# Shaping a nanobody against a DUF6894 protein

A lone tryptophan sits on a helix at one end of the binding site on the target, a DUF6894 domain-containing protein from Bradyrhizobium sp. LMTR 3. From there the site runs back along the helix and spreads onto neighboring strands and an acidic loop.

Target sequence: MPRYYFDLCENNELAVDEEGLELPNMRAVQIEAARSLVDIARHAVWTGAETILGHQMSIQVRDGSGPVLQAKFTFELEKHRQ

Starting nanobody: EVQLVESGGGLVQPGGSLRLSCAASGFTSVDYVTAWFRQAPGKEREFVAESNFFSDPRYGASVVGRFTMSRDDSKNTVYLQMNSLRAEDTAVYYCAARELLNLSRRFDYWGQGTLVTVSS

Predicted structure:
Amino acid sequence: MPRYYFDLCENNELAVDEEGLELPNMRAVQIEAARSLVDIARHAVWTGAETILGHQMSIQVRDGSGPVLQAKFTFELEKHRQ
Amino acid sequence: EVQLVESGGGLVQPGGSLRLSCAASGFTSVDYVTAWFRQAPGKEREFVAESNFFSDPRYGASVVGRFTMSRDDSKNTVYLQMNSLRAEDTAVYYCAARELLNLSRRFDYWGQGTLVTVSS
């Protein structure tokens, strides 16, 4: 089963996935990338972190042959009152 | 300090069921991913299941459809319900944890393991 690595880029900081995950197909890879970004965002909301406002994250997925796909997450709030 | 203590292992016949528990302390469940691994004699450690506070569990291919992971966050405890057990499920089962935001995906905290034997 192929192994895929999910590197996170957030605010120009890169977190390299050194372990990876064995996944059976590209659909599983896409779901894993999306769920990872959503989990990080949910954690930020749950803990009251200010980083969710204007937050931009991406996961670059790679395998033994190189880049596979990229998933991007952007959350923006526009306040109309102070 | 993070601590993980497994329980519930034992001897069971093929086709039977067992429920494993992992009692955790020293962390808040929203911050951590909890997983089950197993290791049979002479084999490499194998991923079984993982769960976090926000997402449904995911499973290793060899156990999907037979094992169910669940959480009781009020008790800082995770469970592994193992159904339709087979001889190849015989192993020491380990509970492990990592921080959700530790994106190296390395599990830094491990329990001592609990032995499951599936035998006639």

Every structure and binding outcome described here comes from computational prediction, not measurement. Residues are numbered sequentially along each chain, not by an antibody scheme.

At the start, the nanobody's CDR1 and CDR2 loops meet the target helix, including that tryptophan, W46, while CDR3 spans the helix, strands and acidic loop. Each variant makes one substitution in the baseline, the best design so far, and is compared with it.

## 1. F54→H

What happens when histidine replaces the binder's F54, in CDR2?

The variant is predicted to bind worse, so F54 stays. Both residues rest against the target's R42, H43 and W46 and make a backbone hydrogen bond to R42, so the contacts alone do not explain the loss. The smaller, more polar histidine ring may cover this surface less effectively.

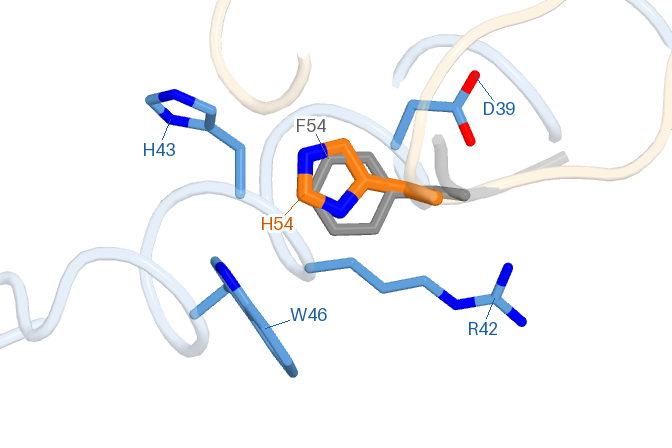
F54→H, with the old side chain in gray, the new one in orange, and target residues D39, R42, H43 and W46 in blue. Dashes in these pictures mark polar contacts in a single prediction; some don't hold up in repeat predictions, and the text doesn't count them.

## 2. S29→A

How does the design fare with S29→A in CDR1?

This substitution is predicted to be neutral, and the baseline keeps its serine. Neither residue makes lasting contact with the target, which probably explains why removing the hydroxyl matters so little.

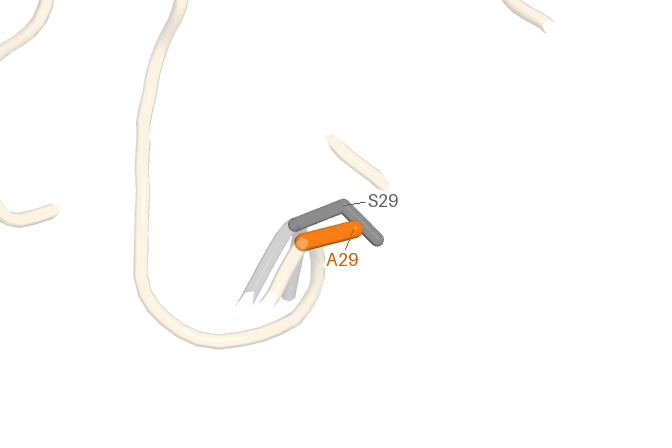
S29→A, with no target residue near enough to be drawn.

## 3. R105→Y

What does R105→Y do in CDR3?

It is predicted to be deleterious and is not kept. The binder's R105 forms salt bridges with the target's D17 and E32, hydrogen-bonds to S36, and lies against D17 and E19. Tyrosine touches F6, D17 and L21 and hydrogen-bonds to E32, but has no charge. Its ring contacts apparently cannot repay the lost salt bridges.

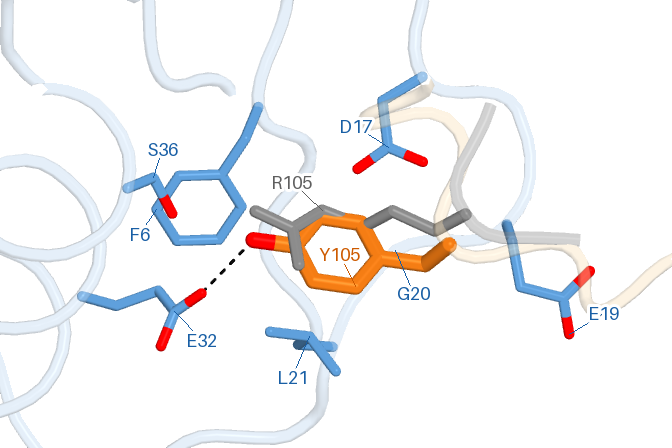
R105→Y among target residues F6, D17, E19, L21, E32 and S36.

## 4. N52→H

What follows when N52 in CDR2 becomes histidine?

Predicted binding is far worse, and N52 remains. The asparagine hydrogen-bonds to D39 on the target helix. With histidine, the nanobody cannot be placed reliably on the target, so its new contacts are unknown. A bulkier, rigid ring may be unable to reproduce the amide's bonding geometry.

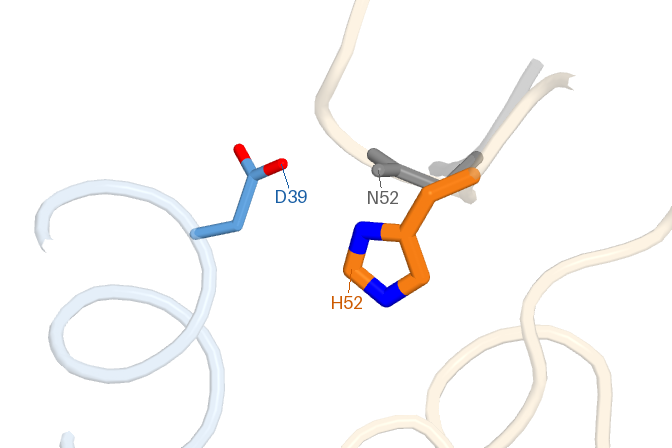
N52→H beside the target's D39.

## 5. F54→V

How does valine compare with phenylalanine at binder position 54?

The F54→V variant is predicted to bind far worse and is set aside. The baseline's ring lies across the target's R42, H43 and W46, whereas the variant yields no trustworthy binding arrangement. Valine is also nonpolar, which suggests that this position needs reach and a broad face as well as hydrophobicity.

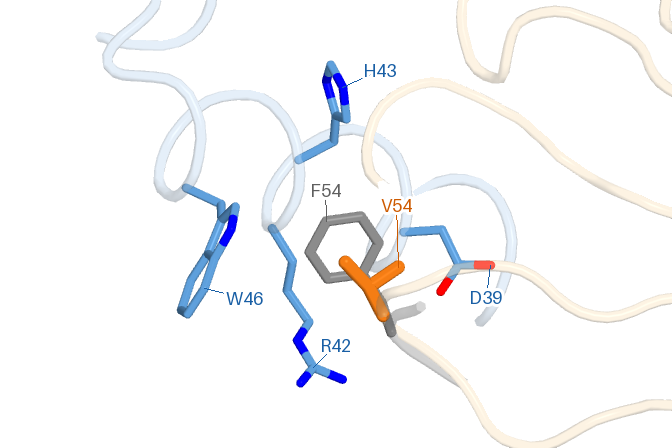
F54→V with target residues D39, R42, H43 and W46.

## 6. R58→Y

What is the effect of R58→Y in CDR2?

The substitution is predicted to be deleterious, leaving the baseline unchanged. The binder's R58 forms a salt bridge with the target's E32 but also sits near the positive R35. Tyrosine removes both the attraction and the possible repulsion, and the resulting complex is too uncertain to read. The salt bridge plausibly gives more than the nearby like charge costs.

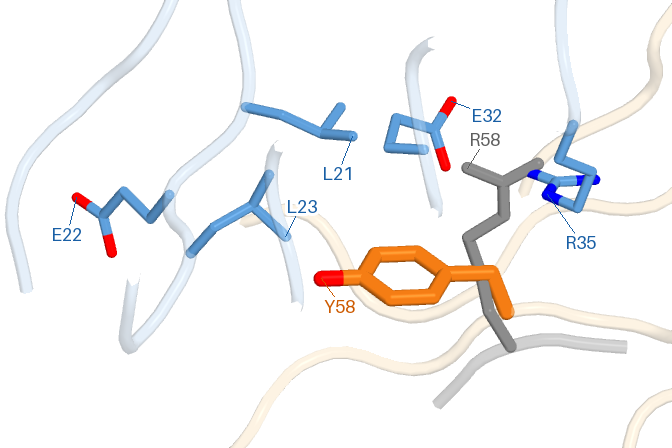
R58→Y near target residues L21, E32 and R35.

## 7. S104→K

How does binding respond when lysine replaces S104 in CDR3?

The variant is predicted to bind better and becomes the baseline. Serine only grazes the target's V16, D17, E18 and E19. Lysine settles against E18 and forms a salt bridge with it, while their backbones share a hydrogen bond. Elsewhere, the binder's framework residue F47 gains contact with the target's L21, and R58 now rests against its salt-bridge partner E32.

A long, positive side chain suits an acidic loop, although those more distant adjustments may contribute too.

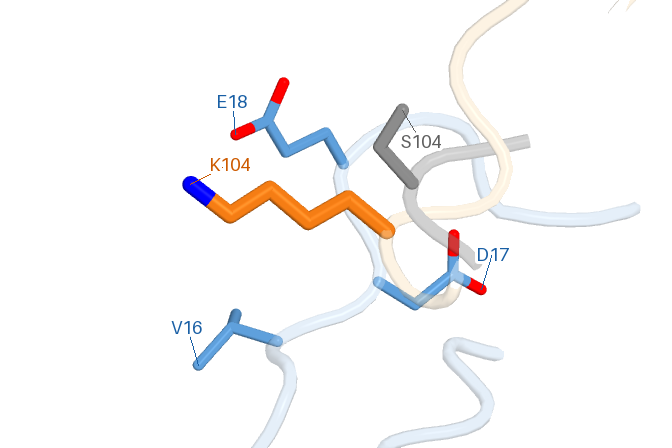
S104→K alongside target residues V16, D17 and E18.

## 8. R105→Q

With K104 in place, what does the neighboring substitution R105→Q do?

It is predicted to be strongly deleterious, so arginine is retained. In this baseline, R105 lies against the target's F6 and D17, pairs with the charges of D17 and E32, and hydrogen-bonds to S36. The glutamine variant has no dependable placement. Glutamine can donate hydrogen bonds, but it is shorter and neutral, so the loss probably reflects missing charge and reach.

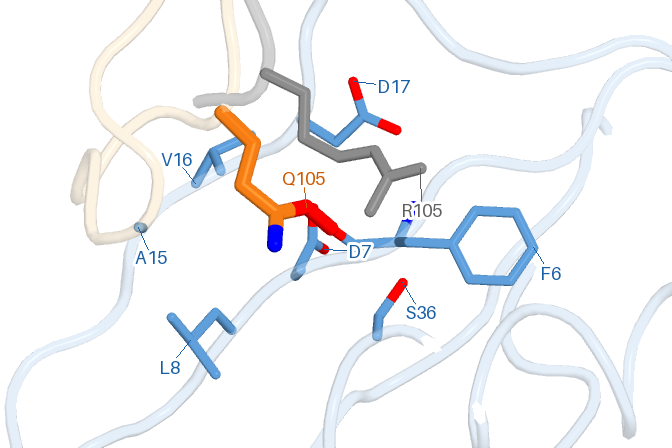
R105→Q with target residues including F6, D17 and S36.

## 9. K104→Y

What comes of changing the binder's K104 to tyrosine?

This variant is predicted to bind worse, and K104 carries forward. Tyrosine leans on the target's A15, giving up lysine's salt bridge and backbone hydrogen bond with E18. Since neither serine nor tyrosine engages E18 as lysine does, positive charge seems more useful here than size alone.

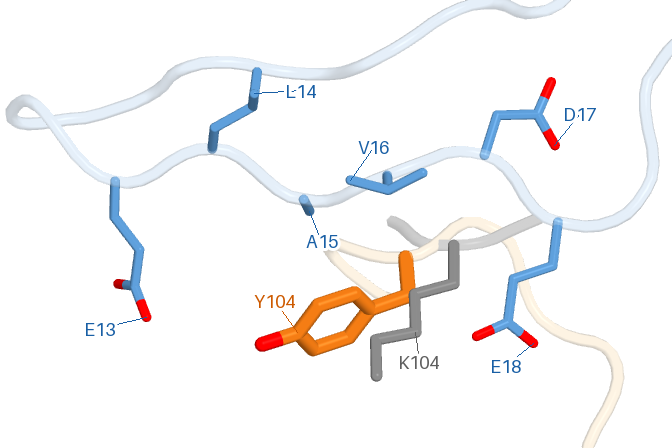
K104→Y beside the target stretch from E13 to E18.

## 10. R106→Y

How does R106→Y, further along CDR3, affect the design?

Binding is predicted to be worse, and the substitution is dropped. The binder's R106, which touches the target's E19 in the starting design, forms a salt bridge with E18 in this baseline. Tyrosine merely brushes E18 and E19, and the binder's L101 also loses contact with the target's I40. The charge pair may help hold the rest of CDR3 in position.

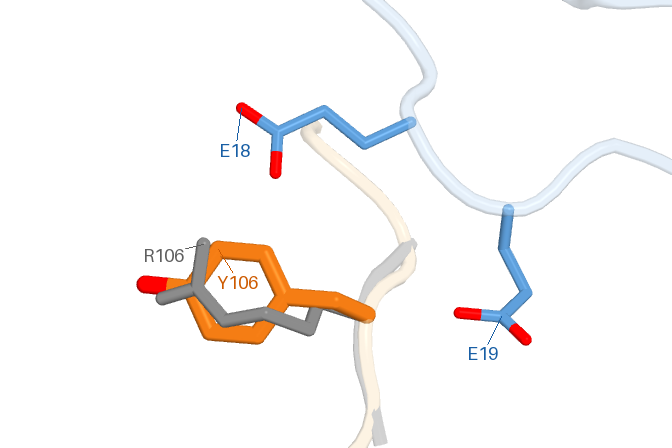
R106→Y near the target's E18 and E19.

## 11. R105→D

What happens when R105→D reverses a charge in CDR3?

The nanobody is predicted to bind far worse, and the baseline stands. No credible complex emerges to show what replaces arginine's links to the target's D17, E32 and S36. Aspartate would probably be repelled by the acidic residues there. Tyrosine, glutamine and aspartate all fall short, consistent with a need for a long, positive side chain.

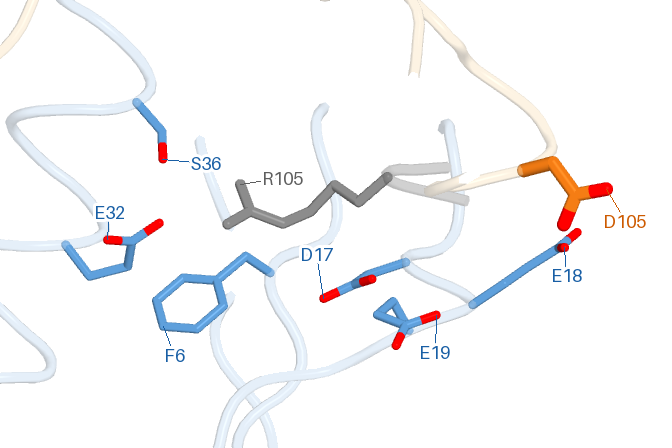
R105→D laid onto the baseline's pose, with target residues F6, D17, E18, E19, E32 and S36.

## 12. S55→Q

Does it matter if S55 in CDR2 becomes glutamine?

Yes, S55→Q is predicted to be highly deleterious and is not adopted. Serine hydrogen-bonds to the target's D39, as does the binder's N52. How the variant would sit on the target is unresolved. Glutamine is polar too, but may be too long for a place where a small hydroxyl already reaches the helix.

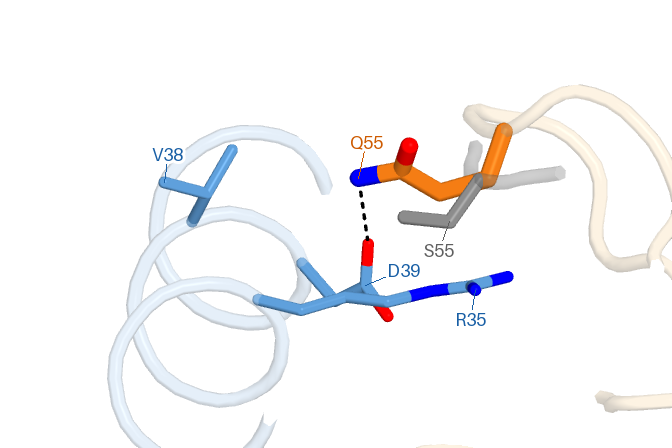
S55→Q with target residues R35, V38 and D39.

## 13. V30→D

How does the design respond to V30→D in CDR1?

It is predicted to bind much worse, so V30 stays. Valine makes a nonpolar contact with the target's W46, while the aspartate variant's position is too uncertain to assign contacts. A likely reason is the cost of stripping water from a carboxylate to set it against the tryptophan ring.

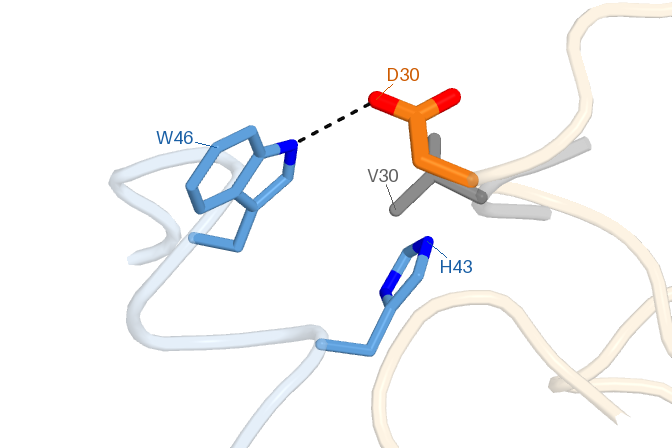
V30→D next to the target's H43 and W46.

## 14. F54→T

What does threonine do in place of the binder's F54?

The prediction is for far worse binding, and phenylalanine is kept. Its contacts with the target's R42, H43 and W46 give way to an ill-defined complex. Threonine is short and branched like valine, and both cost more than histidine does against their respective baselines. That pattern suggests a ring matters here, preferably a nonpolar one.

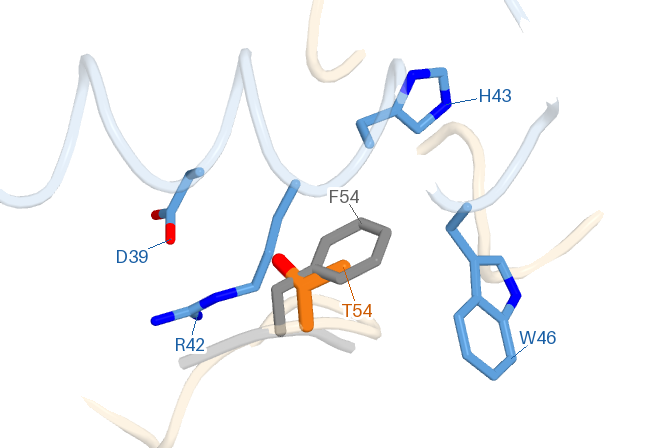
F54→T with the target's D39, R42, H43 and W46.

## 15. S55→E

What is the outcome of S55→E in CDR2?

The substitution is predicted to be severely deleterious, and serine remains. In place of the hydroxyl that bonds to the target's D39, glutamate would bring a like charge, though the variant gives no reliable structure to confirm this. Neutral glutamine also fares badly, so length may be the shared problem, with repulsion a possible extra burden.

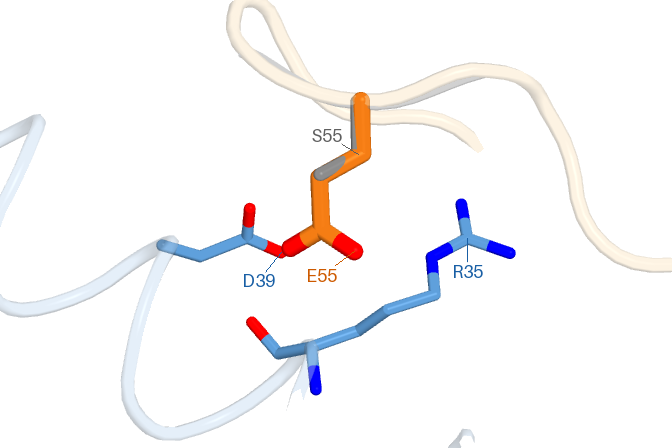
S55→E laid onto the baseline's pose, beside target residues R35 and D39.

## 16. L103→Y

How does tyrosine compare with leucine at position 103 in CDR3?

L103→Y is predicted to be beneficial and joins the baseline. Leucine touches the target's strand residues L8 and A15. Tyrosine keeps those contacts and reaches I40 on the helix, which leucine meets in the starting design but not after S104→K. The binder's R58 also gains contact with the target's L21. The larger ring plausibly fills the nonpolar space between strands and helix more fully.

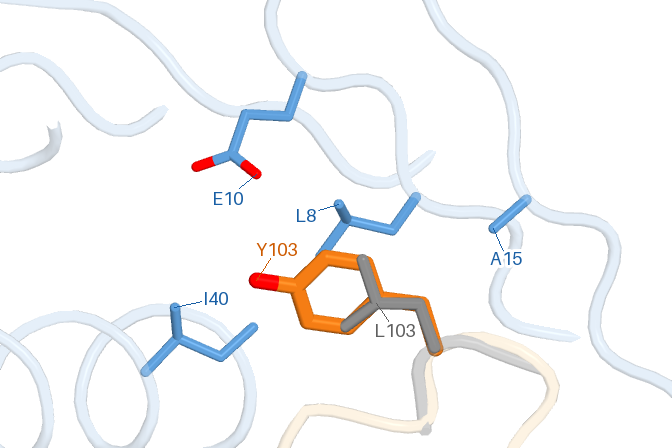
L103→Y among target residues L8, E10, A15 and I40.

## The resulting design

The best design overall carries S104→K and L103→Y. It is predicted to bind far better than the starting nanobody, and its interface is modelled with confidence.

Final sequence: EVQLVESGGGLVQPGGSLRLSCAASGFTSVDYVTAWFRQAPGKEREFVAESNFFSDPRYGASVVGRFTMSRDDSKNTVYLQMNSLRAEDTAVYYCAARELLNYKRRFDYWGQGTLVTVSS

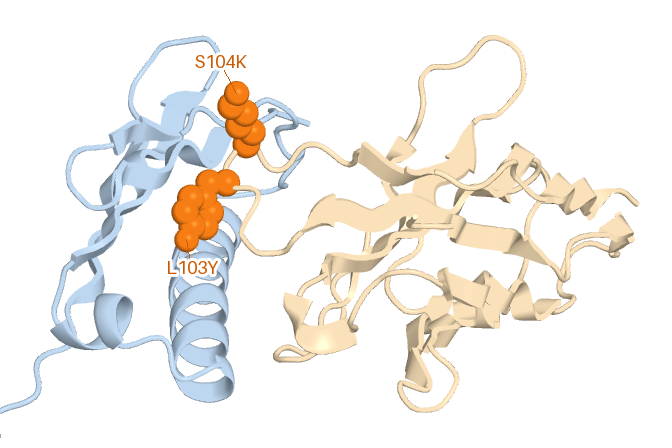
The whole final complex, with the target in pale blue, the binder in pale orange, and the side chains from L103→Y and S104→K as orange spheres.

## What this target wants from a binder

On the acidic side of the site, the predictions favor long, positive binder side chains: K104 and R106 for the target's E18, R105 for D17 and E32, and R58 for E32. Nearby, they favor the aromatic Y103 against the target's L8, A15 and I40.

Along the helix, they favor compact hydrogen-bond donors, N52 and S55, facing the target's D39, and the nonpolar V30 and F54 against W46. The binder's D31, F53, D56, L100 and L101 also contact the helix, but their preferences are untested.

For predicted binding, the changes to avoid are removing the positive charges, especially at 105, enlarging 52 or 55, placing an acid at 30, and making 54 smaller or more polar.